# Nanobody recognition of the IS110 family transposase from Snodgrassella communis

Target sequence: MTYVGIDVSKKTLDCCVLDADNEVYLKVQNSQGGYDELMSLLVLYDDVHVCLEATGSYWQSLVEFLAANDVRVSVENPAKIHYFAKASMLRMKSDKRDALLIADYCKAMVKRPRLLLWH

Starting nanobody, numbered sequentially along the chain: EVQLVESGGGQVETGGSLRLSCQASGSTSSIEENAWFRQRPGKEREFVATILVSTSSTTYGSSVKGRFTISRDNAKSTVYLQMNSLKPEDTAVYYCYARVGVTKSWGQGTQVTVSS

Folding the sequences together gives this model.
């Protein structure tokens, strides 16, 4: 299972893929072109689980895209990610570190994934 | 079907450089993406770098970014990995990868050994 954290903004997605002992960072537009670019990286892996925070409204198009492409996605409670960060002594002061924090949270939840989306 | 053959591996001292090549054959005009993966001793296979054929857009693993460069000669259907500032941690079998739609093809690998 390959875990991915995505920090979603109005214009951009900041992505971190946890690949074995390696971190892979990608920054793309929050648009169809950016989603296609993200998928070109994700298709390199056999099993992918994407996590993001349920903050604001800019994540909805991304989640629809990921679900349409059969990518496992979890939209998580920001409060749970915040408490996870405190327990892990991580600082949330850069875009790369925010995406890494979300990816680490995703990995810690591997046996009990939470899906907040309804369709 | 696409067949891939890696070359250019070998032994090099820390701080040295190597250039890996991957020659594709078969249905090469359909290749959408090329990549390099590596397997370090006792570790799982891990992503190194990828290149999109259509855009030449590249992505790198954090452990190699700034030191390694993936490139492609479209006329020859050949993919390269330029490896600079090599470290003992870069010792691995390096695998070439190609994707056509959902179909994934792998080379047999080439050994890179970085000595102290």
């Amino acid at each position: 299972m390959t875990y991915v954290g995505i920090d979603v903004s109005k214009k951009t997605l900041d992505c971190c893929v946890l690949d074995a002992d390696n971190e892979v960072y990608l920054k793309v537009q929050n648009s169809q072109g950016g989603y296609d670019e993200l998928m070109s990286l994700l298709v390199l892996y056999d099993d992918v689980h994407v996590c993001l925070e349920a903050t604001g409204s800019y994540w909805q198009s991304l989640v629809e895209f990921l679900a349409a492409n059969d990518v496992r996605v979890s939209v998580e409670n920001p409060a749970k990610i915040h408490y996870f960060a405190k327990a892990s002594m991580l600082r949330m002061k850069s875009d790369k570190r925010d995406a890494l924090l979300i990816a680490d949270y995703c990995k810690a939840m591997v046996k009990r994934p939470r899906l907040l989306l309804w369709h | 079907e696409v067949q891939l053959v890696e070359s250019g591996g070998g032994q090099v001292e820390t701080g040295g450089s190597l250039r890996l090549s991957c020659q594709a054959s078969g249905s090469t005009s359909s290749i959408e993406e090329n990549a390099w993966f590596r397997q370090r001793p006792g570790k799982e296979r891990e992503f190194v770098a990828t290149i999109l054929v259509s855009t030449s857009s590249t992505t790198y693993g954090s452990s190699v970014k700034g030191r390694f460069t993936i490139s492609r000669d479209n006329a020859k259907s050949t993919v390269y990995l330029q490896m600079n500032s090599l470290k003992p941690e870069d010792t691995a079998v390096y695998y070439c990868y190609a994707r056509v739609g959902v179909t994934k093809s792998w080379g047999q690998g080439t050994q890179v050994t970085v000595s102290s």

Nothing here was measured: every structure and every effect on binding is a computed prediction.

## V102->S and K104->E

The starting nanobody is the first template, and both edits fall in its CDR3. V102 has no lasting contact with the target, while K104 forms a salt bridge with target D46 and a hydrogen bond to the backbone of target V43. Carrying both edits, the binder is predicted to fall far short of the template.

No reliable pose emerges. A glutamate facing D46 would turn attraction into repulsion, a likely cause, although the serine's share cannot be separated. Both edits are dropped.

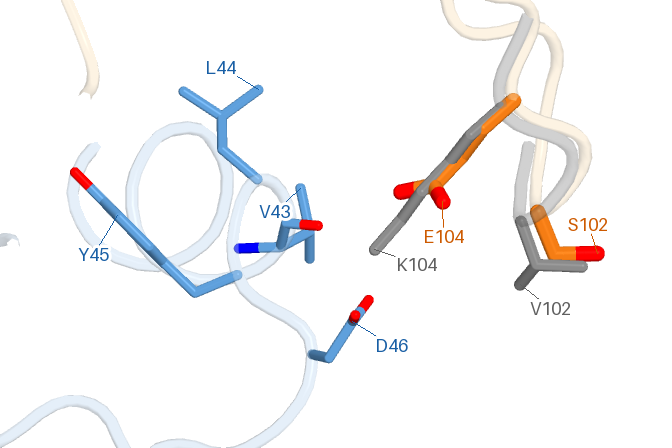
K104->E and V102->S are overlaid on the template's pose near target V43, L44, Y45 and D46, with old side chains gray, new ones orange and target residues blue. Only one of the repeated predictions is pictured each time, with dashes for its possible hydrogen bonds; some don't hold up in repeat predictions, and the text doesn't count them.

## Y97->M and R99->M

In CDR3, Y97 rests against target L44 and R99 against target V43. With methionine at both positions, the binder is expected to roughly match the template.

M97 keeps the L44 contact and M99 reaches both V43 and L44, while binder K43 loses its salt bridge to target D21. Flexible nonpolar chains seem adequate for this hydrophobic patch but offer no net advantage, and the template stays.

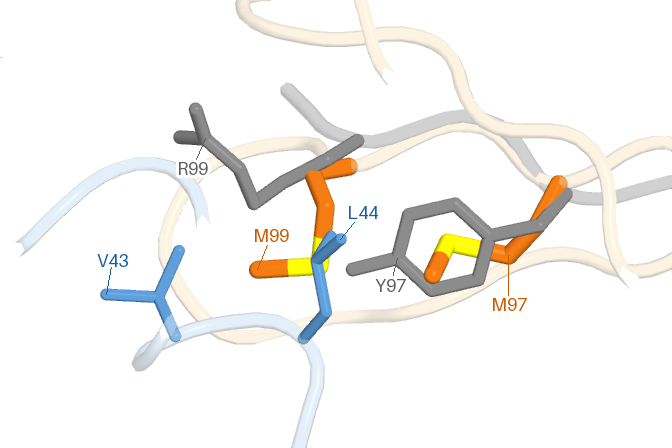
Y97->M and R99->M are shown beside target V43 and L44.

## A35->L

The small CDR1 residue A35 only grazes target L44. The modeled result suggests that leucine here greatly loosens binding.

The variant has no dependable pose. Leucine suits L44 chemically, but there is probably too little room for it between the two proteins. Alanine stays.

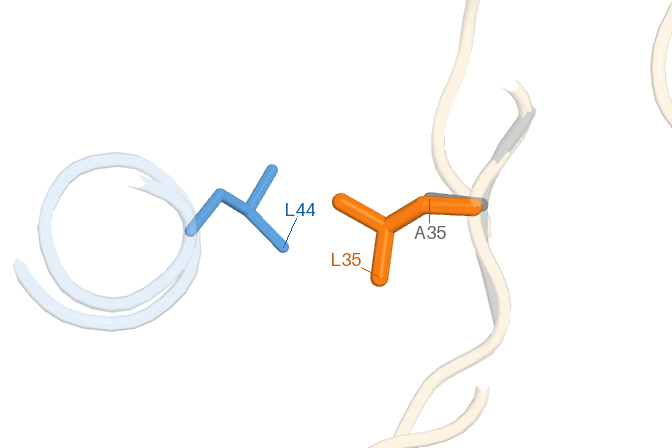
A35->L is overlaid on the template's pose beside target L44.

## E33->P

E33, also in CDR1, lies against target L44. The predicted verdict on proline is poorer binding.

Again the complex cannot be modeled with confidence. Proline restricts the backbone and lacks glutamate's reach, and either could disturb the fit against the target helix. The edit is set aside.

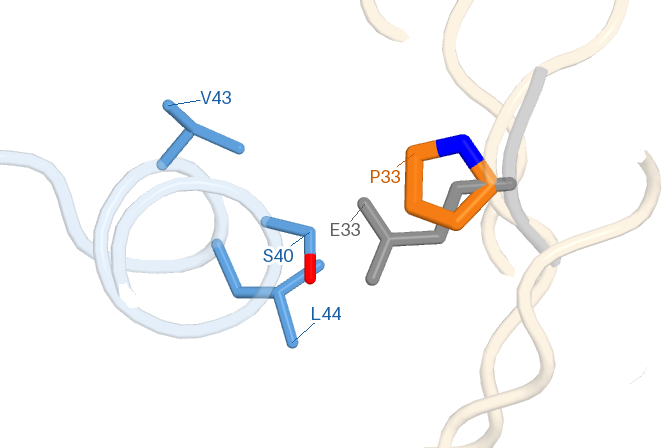
E33->P is overlaid on the template's pose near target S40, V43 and L44.

## E33->Q

This edit exchanges the carboxylate of the same L44 neighbor for an amide. With glutamine, the binder is predicted to outperform the template.

Q33 still touches L44 and adds a hydrogen bond to the backbone of target S40. The pose shifts: binder A35 settles against L44 and framework E44 meets target A20 and N22, while the salt bridge from binder K43 to target D21 disappears. The likely advantage is that glutamine keeps glutamate's length but can donate a hydrogen bond to a backbone carbonyl. This design becomes the template.

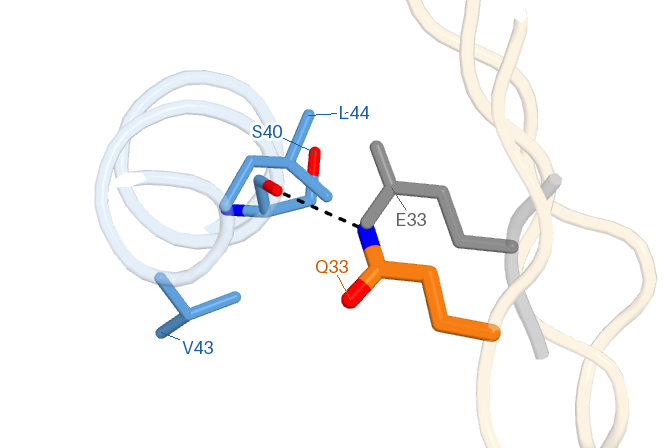
E33->Q is shown with target S40, V43 and L44.

## R99->K

In the new template, CDR3 residue R99 only brushes target V43. If lysine replaces it, the template is expected to remain the better binder.

K99 contacts V43 and L44 and forms a salt bridge with target D46. However, the pose moves, and framework E44 and R45 lose their hydrogen bonds to target N22. The local gain may come at the expense of the fit elsewhere, and R99 is retained.

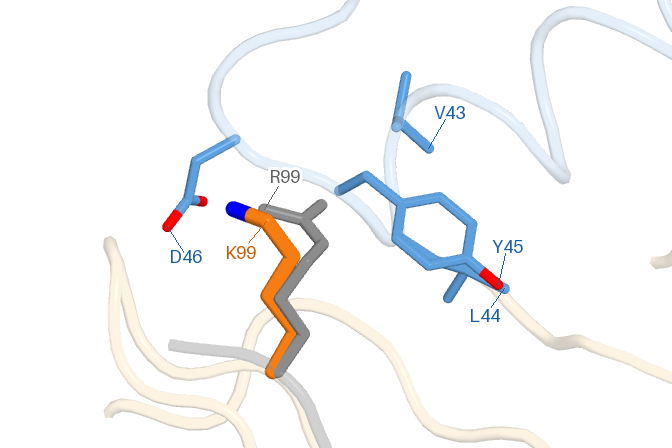
R99->K is shown near target V43, L44, Y45 and D46, with the template overlaid on the new pose.

## K104->R

K104 in CDR3 pairs with target D46 through a salt bridge. Modeling suggests that arginine leaves binding about the same.

R104 preserves the bridge and hydrogen-bonds to the backbone of target V43, L44 and Y45. Its guanidinium suits the carbonyls exposed at a helix end, yet the extra bonds bring no evident benefit, so the shared positive charge may matter most. The template keeps lysine.

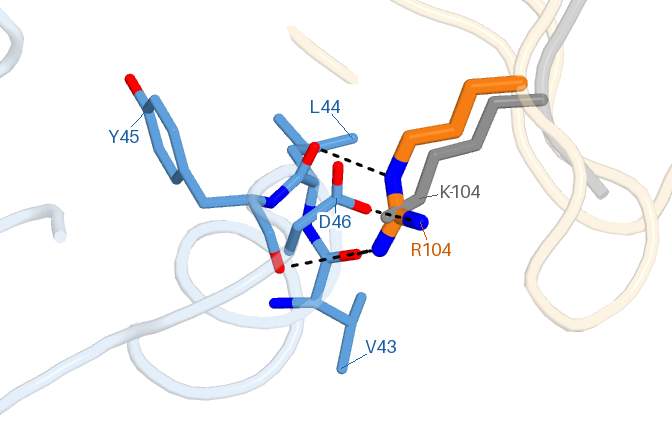
K104->R is shown with target V43, L44, Y45 and D46.

## L52->I

L52 in CDR2 makes glancing contact with target S40. On balance, isoleucine leaves predicted binding unaffected.

I52 sits more closely against S40, but binder T50 loses touch with target L44. The two isomers appear to trade one small contact for another, and leucine stays.

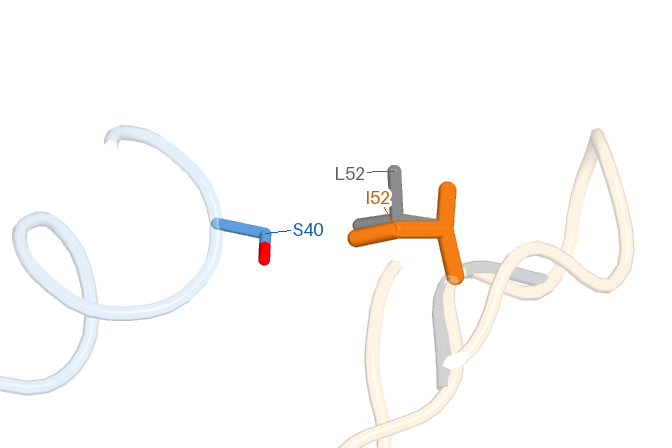
L52->I is shown beside target S40.

## T59->S

T59 in CDR2 leans on target L26 and hydrogen-bonds to target S40. The serine version is predicted to underperform the template.

S59 barely reaches L26 and, despite keeping a hydroxyl, loses the S40 bond. Contacts also rearrange in the framework. Threonine's methyl group probably both fills space beside L26 and orients the hydroxyl, and threonine is kept.

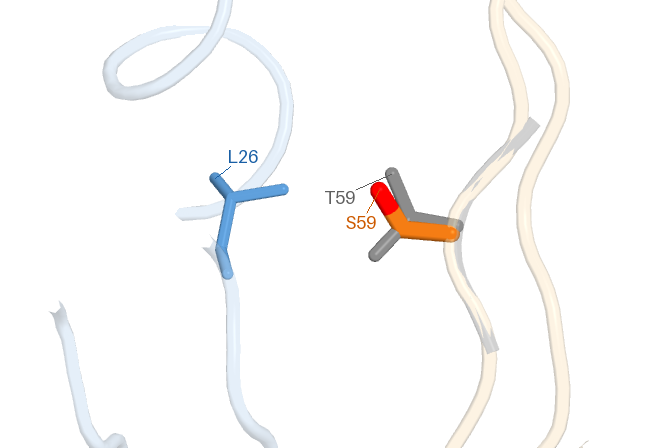
T59->S is shown beside target L26, with the template overlaid on the new pose.

## Q33->N

Q33 in CDR1 touches target L44 and bonds to the backbone of target S40. If it is shortened to asparagine, the template is expected to be the far better binder.

N33 holds the L44 contact but loses the hydrogen bond, and framework contacts with target A20 and N22 are lost too. The amide apparently needs glutamine's extra methylene to reach its partner. Q33 stays.

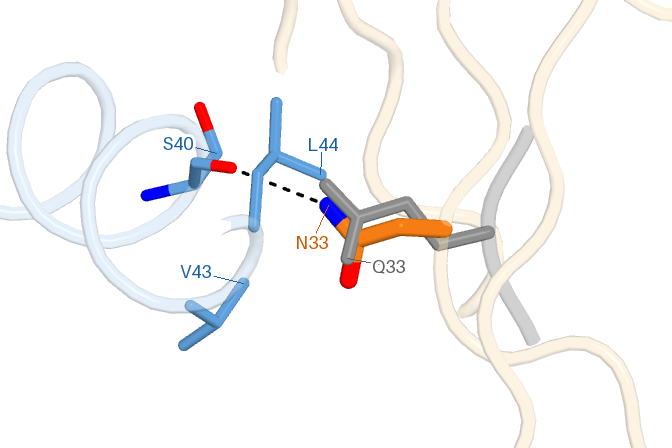
Q33->N is shown with target S40, V43 and L44.

## K104->Y

This edit puts an uncharged aromatic ring in place of the CDR3 lysine that pairs with target D46. The modeled complex points to looser binding.

Y104 finds no stable partner, the pose shifts, and binder A35 parts from target L44. Since arginine is tolerated here, the missing positive charge is a likelier cause than bulk. The edit is discarded.

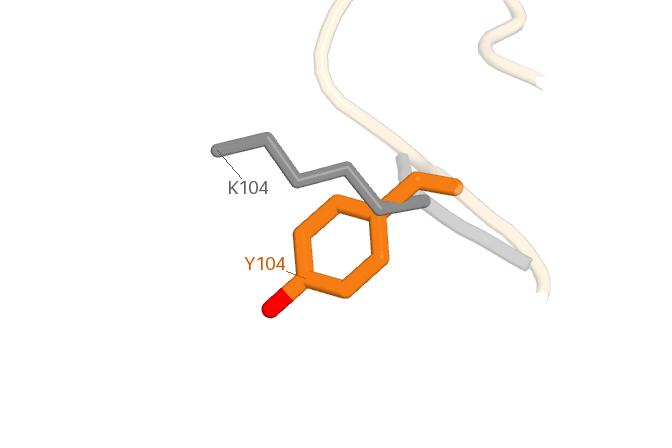
K104->Y is shown with the template overlaid on the new pose and no target residue near enough to draw.

## T59->G

Glycine removes the CDR2 side chain that touches target L26 and bonds to target S40. The computed result is much poorer binding.

G59 only skims target E37 and S40. Binder K65 gains a salt bridge with E37, but binder E44 ends up near the like charge of target D21. The decline from threonine through serine to glycine suggests that both methyl and hydroxyl contribute, and T59 stays.

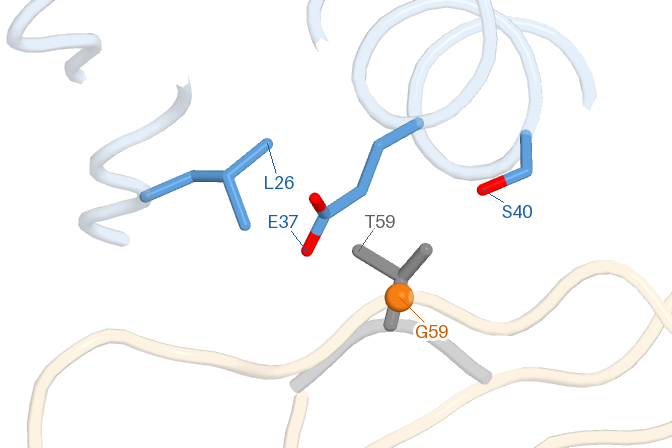
T59->G is shown with target L26, E37 and S40.

## R99->K and K104->R

These CDR3 edits swap two basic residues, R99 at the edge of target V43 and K104 paired with target D46. The resulting binder is predicted to trail the template.

K99 lies against V43, and R104 bonds to D46 and the nearby backbone, but framework S62 loses its hydrogen bonds to target Y25. The single edits point to K99 as the liability, though its own contacts do not explain why. Neither edit is adopted.

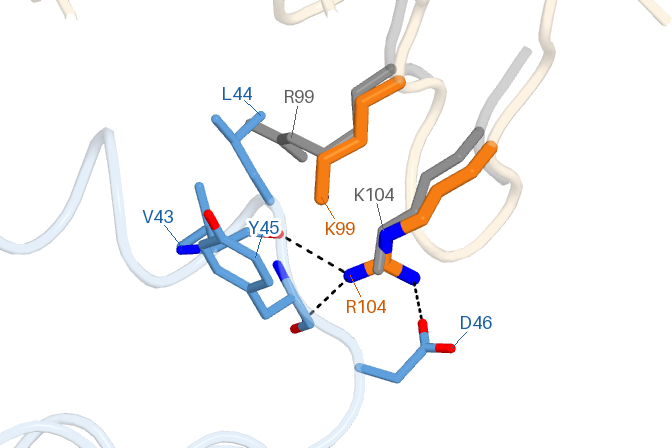
R99->K and K104->R are shown with target V43, L44, Y45 and D46.

## Q33->E and S56->G

Q33 in CDR1 contacts target L44 and bonds to the backbone of target S40, whereas S56 in CDR2 has no regular partner. If both change, the template is expected to bind better.

E33 touches S40 and L44 without the hydrogen bond, G56 makes no steady contact, and the pose shifts. This fits the earlier preference for glutamine, although an effect of the glycine cannot be excluded. The template is unchanged.

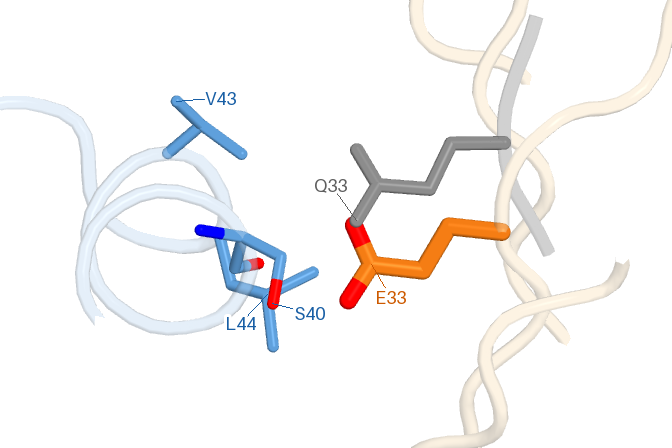
Q33->E is shown with target S40, V43 and L44.

## S57->L and K104->R

S57 in CDR2 has no persistent contact with the target, and K104 in CDR3 pairs with target D46. The modeled complex suggests that the two edits greatly tighten binding.

L57 lies across target D36 and E37, while R104 keeps the salt bridge and adds its backbone hydrogen bonds. Because K104->R alone makes little difference on this template, leucine probably supplies most of the gain. Acidic side chains have nonpolar carbons near the backbone, which a leucine can cover. Both edits enter the template.

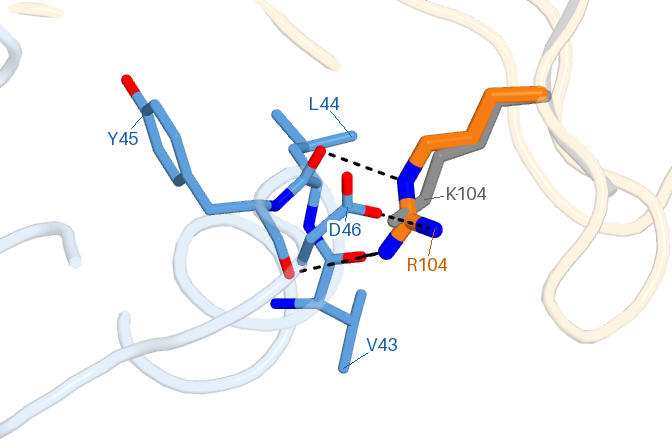
K104->R is shown against target V43, L44, Y45 and D46.

## T58->R

T58 in CDR2 sits at the fringe of target E37. With arginine there, predicted binding is essentially unchanged.

R58 is just as marginal a contact and forms no salt bridge. An opposite charge nearby seems to be of little use unless the side chain can engage it. Threonine stays.

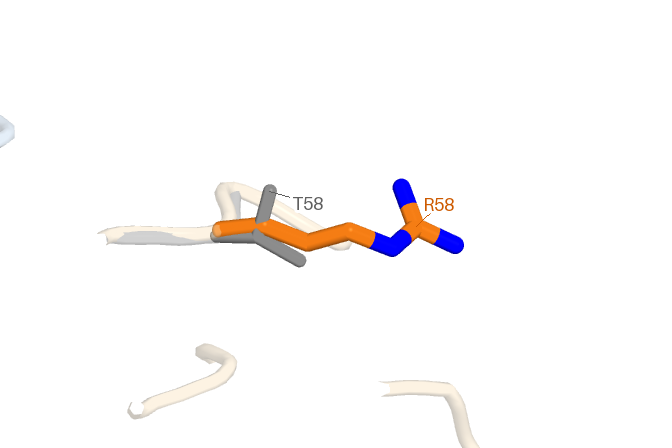
T58->R is shown with no target residue close enough to appear.

## L57->V and R104->S

L57 in CDR2 covers target D36 and E37, and R104 in CDR3 engages target D46 and the adjoining backbone. With both shortened, the binder is predicted to perform far below the template.

V57 only grazes E37, S104 has no lasting contact, and binder Q33 slips off target L44. Both side chains appear too short for their partners, but the loss cannot be apportioned between them. Neither edit is kept.

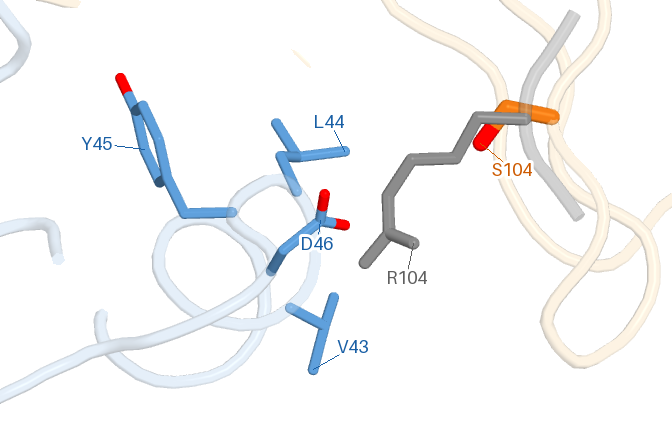
R104->S is shown near target V43, L44, Y45 and D46.

## T50->N and Y97->W

T50 in CDR2 contacts target S40 and L44, while Y97 in CDR3 touches L44 and hydrogen-bonds to its backbone. If both are replaced, the template is expected to be much the stronger binder.

N50 and W97 still touch L44, but the S40 contact and the hydrogen bond are gone, and binder Q33 and A35 lose contact with L44. The larger residues may crowd the pocket around this leucine, though neither is tested alone. Both edits are dropped.

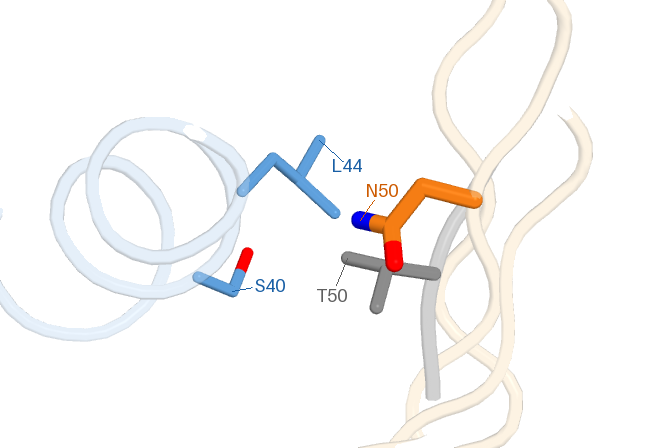
T50->N is shown with target S40 and L44.

## L57->G

This edit strips away the CDR2 side chain lying on target D36 and E37. The modeled complex indicates far looser binding.

G57 holds no contact with the target. The result supports a direct contribution from leucine, although glycine may also make the loop more flexible. L57 stays.

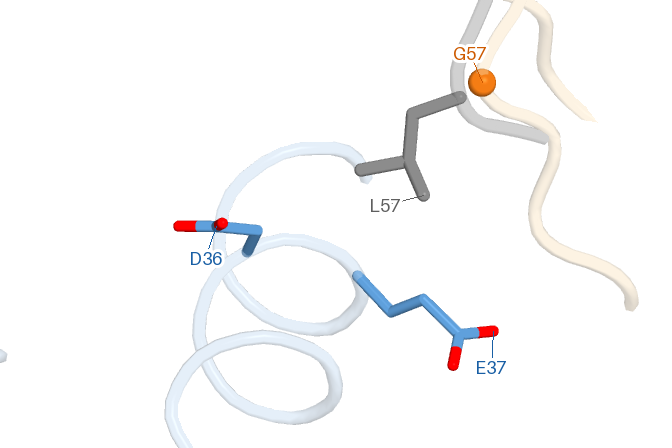
L57->G is shown beside target D36 and E37.

## What the predictions favor against this target

The best design carries E33->Q, S57->L and K104->R. It has a confidently modeled interface and is predicted to bind far better than the starting nanobody.

Final sequence: EVQLVESGGGQVETGGSLRLSCQASGSTSSIEQNAWFRQRPGKEREFVATILVSTSLTTYGSSVKGRFTISRDNAKSTVYLQMNSLKPEDTAVYYCYARVGVTRSWGQGTQVTVSS

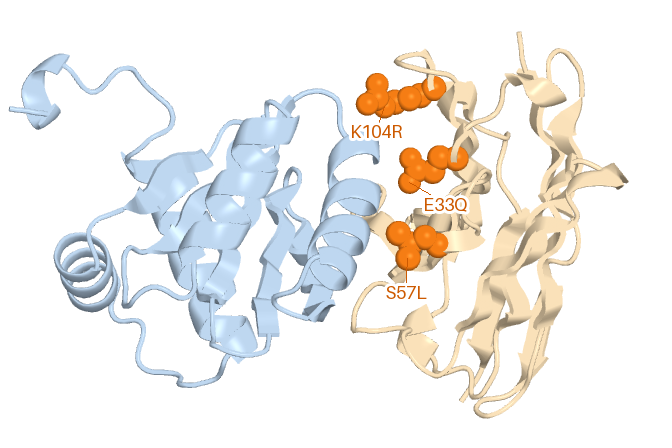
The final complex is shown with the target pale blue, the binder pale orange and the side chains that differ from the start as orange spheres.

The interface centers on the target helix running from D36 to L44. Binder Q33, A35, F37, F47, T50 and Y97 surround target L44, while framework residues 44 to 47 and S62 meet the target's A20 to Y25 segment.

The predictions favor glutamine at binder position 33, long enough to donate a hydrogen bond to the target S40 backbone. They favor leucine at 57 to cover target D36 and E37, and threonine at 59 to serve both target L26 and S40. Position 104 calls for a long, positively charged side chain facing target D46, with lysine and arginine about equal. Isoleucine at 52, arginine at 58 and paired methionines at 97 and 99 are tolerated without gain.

The predictions disfavor shortening the side chains at 33, 57 or 59, removing the charge at 104, and placing lysine at 99. They also disfavor added bulk around target L44, as with leucine at 35 or the combination of N50 and W97.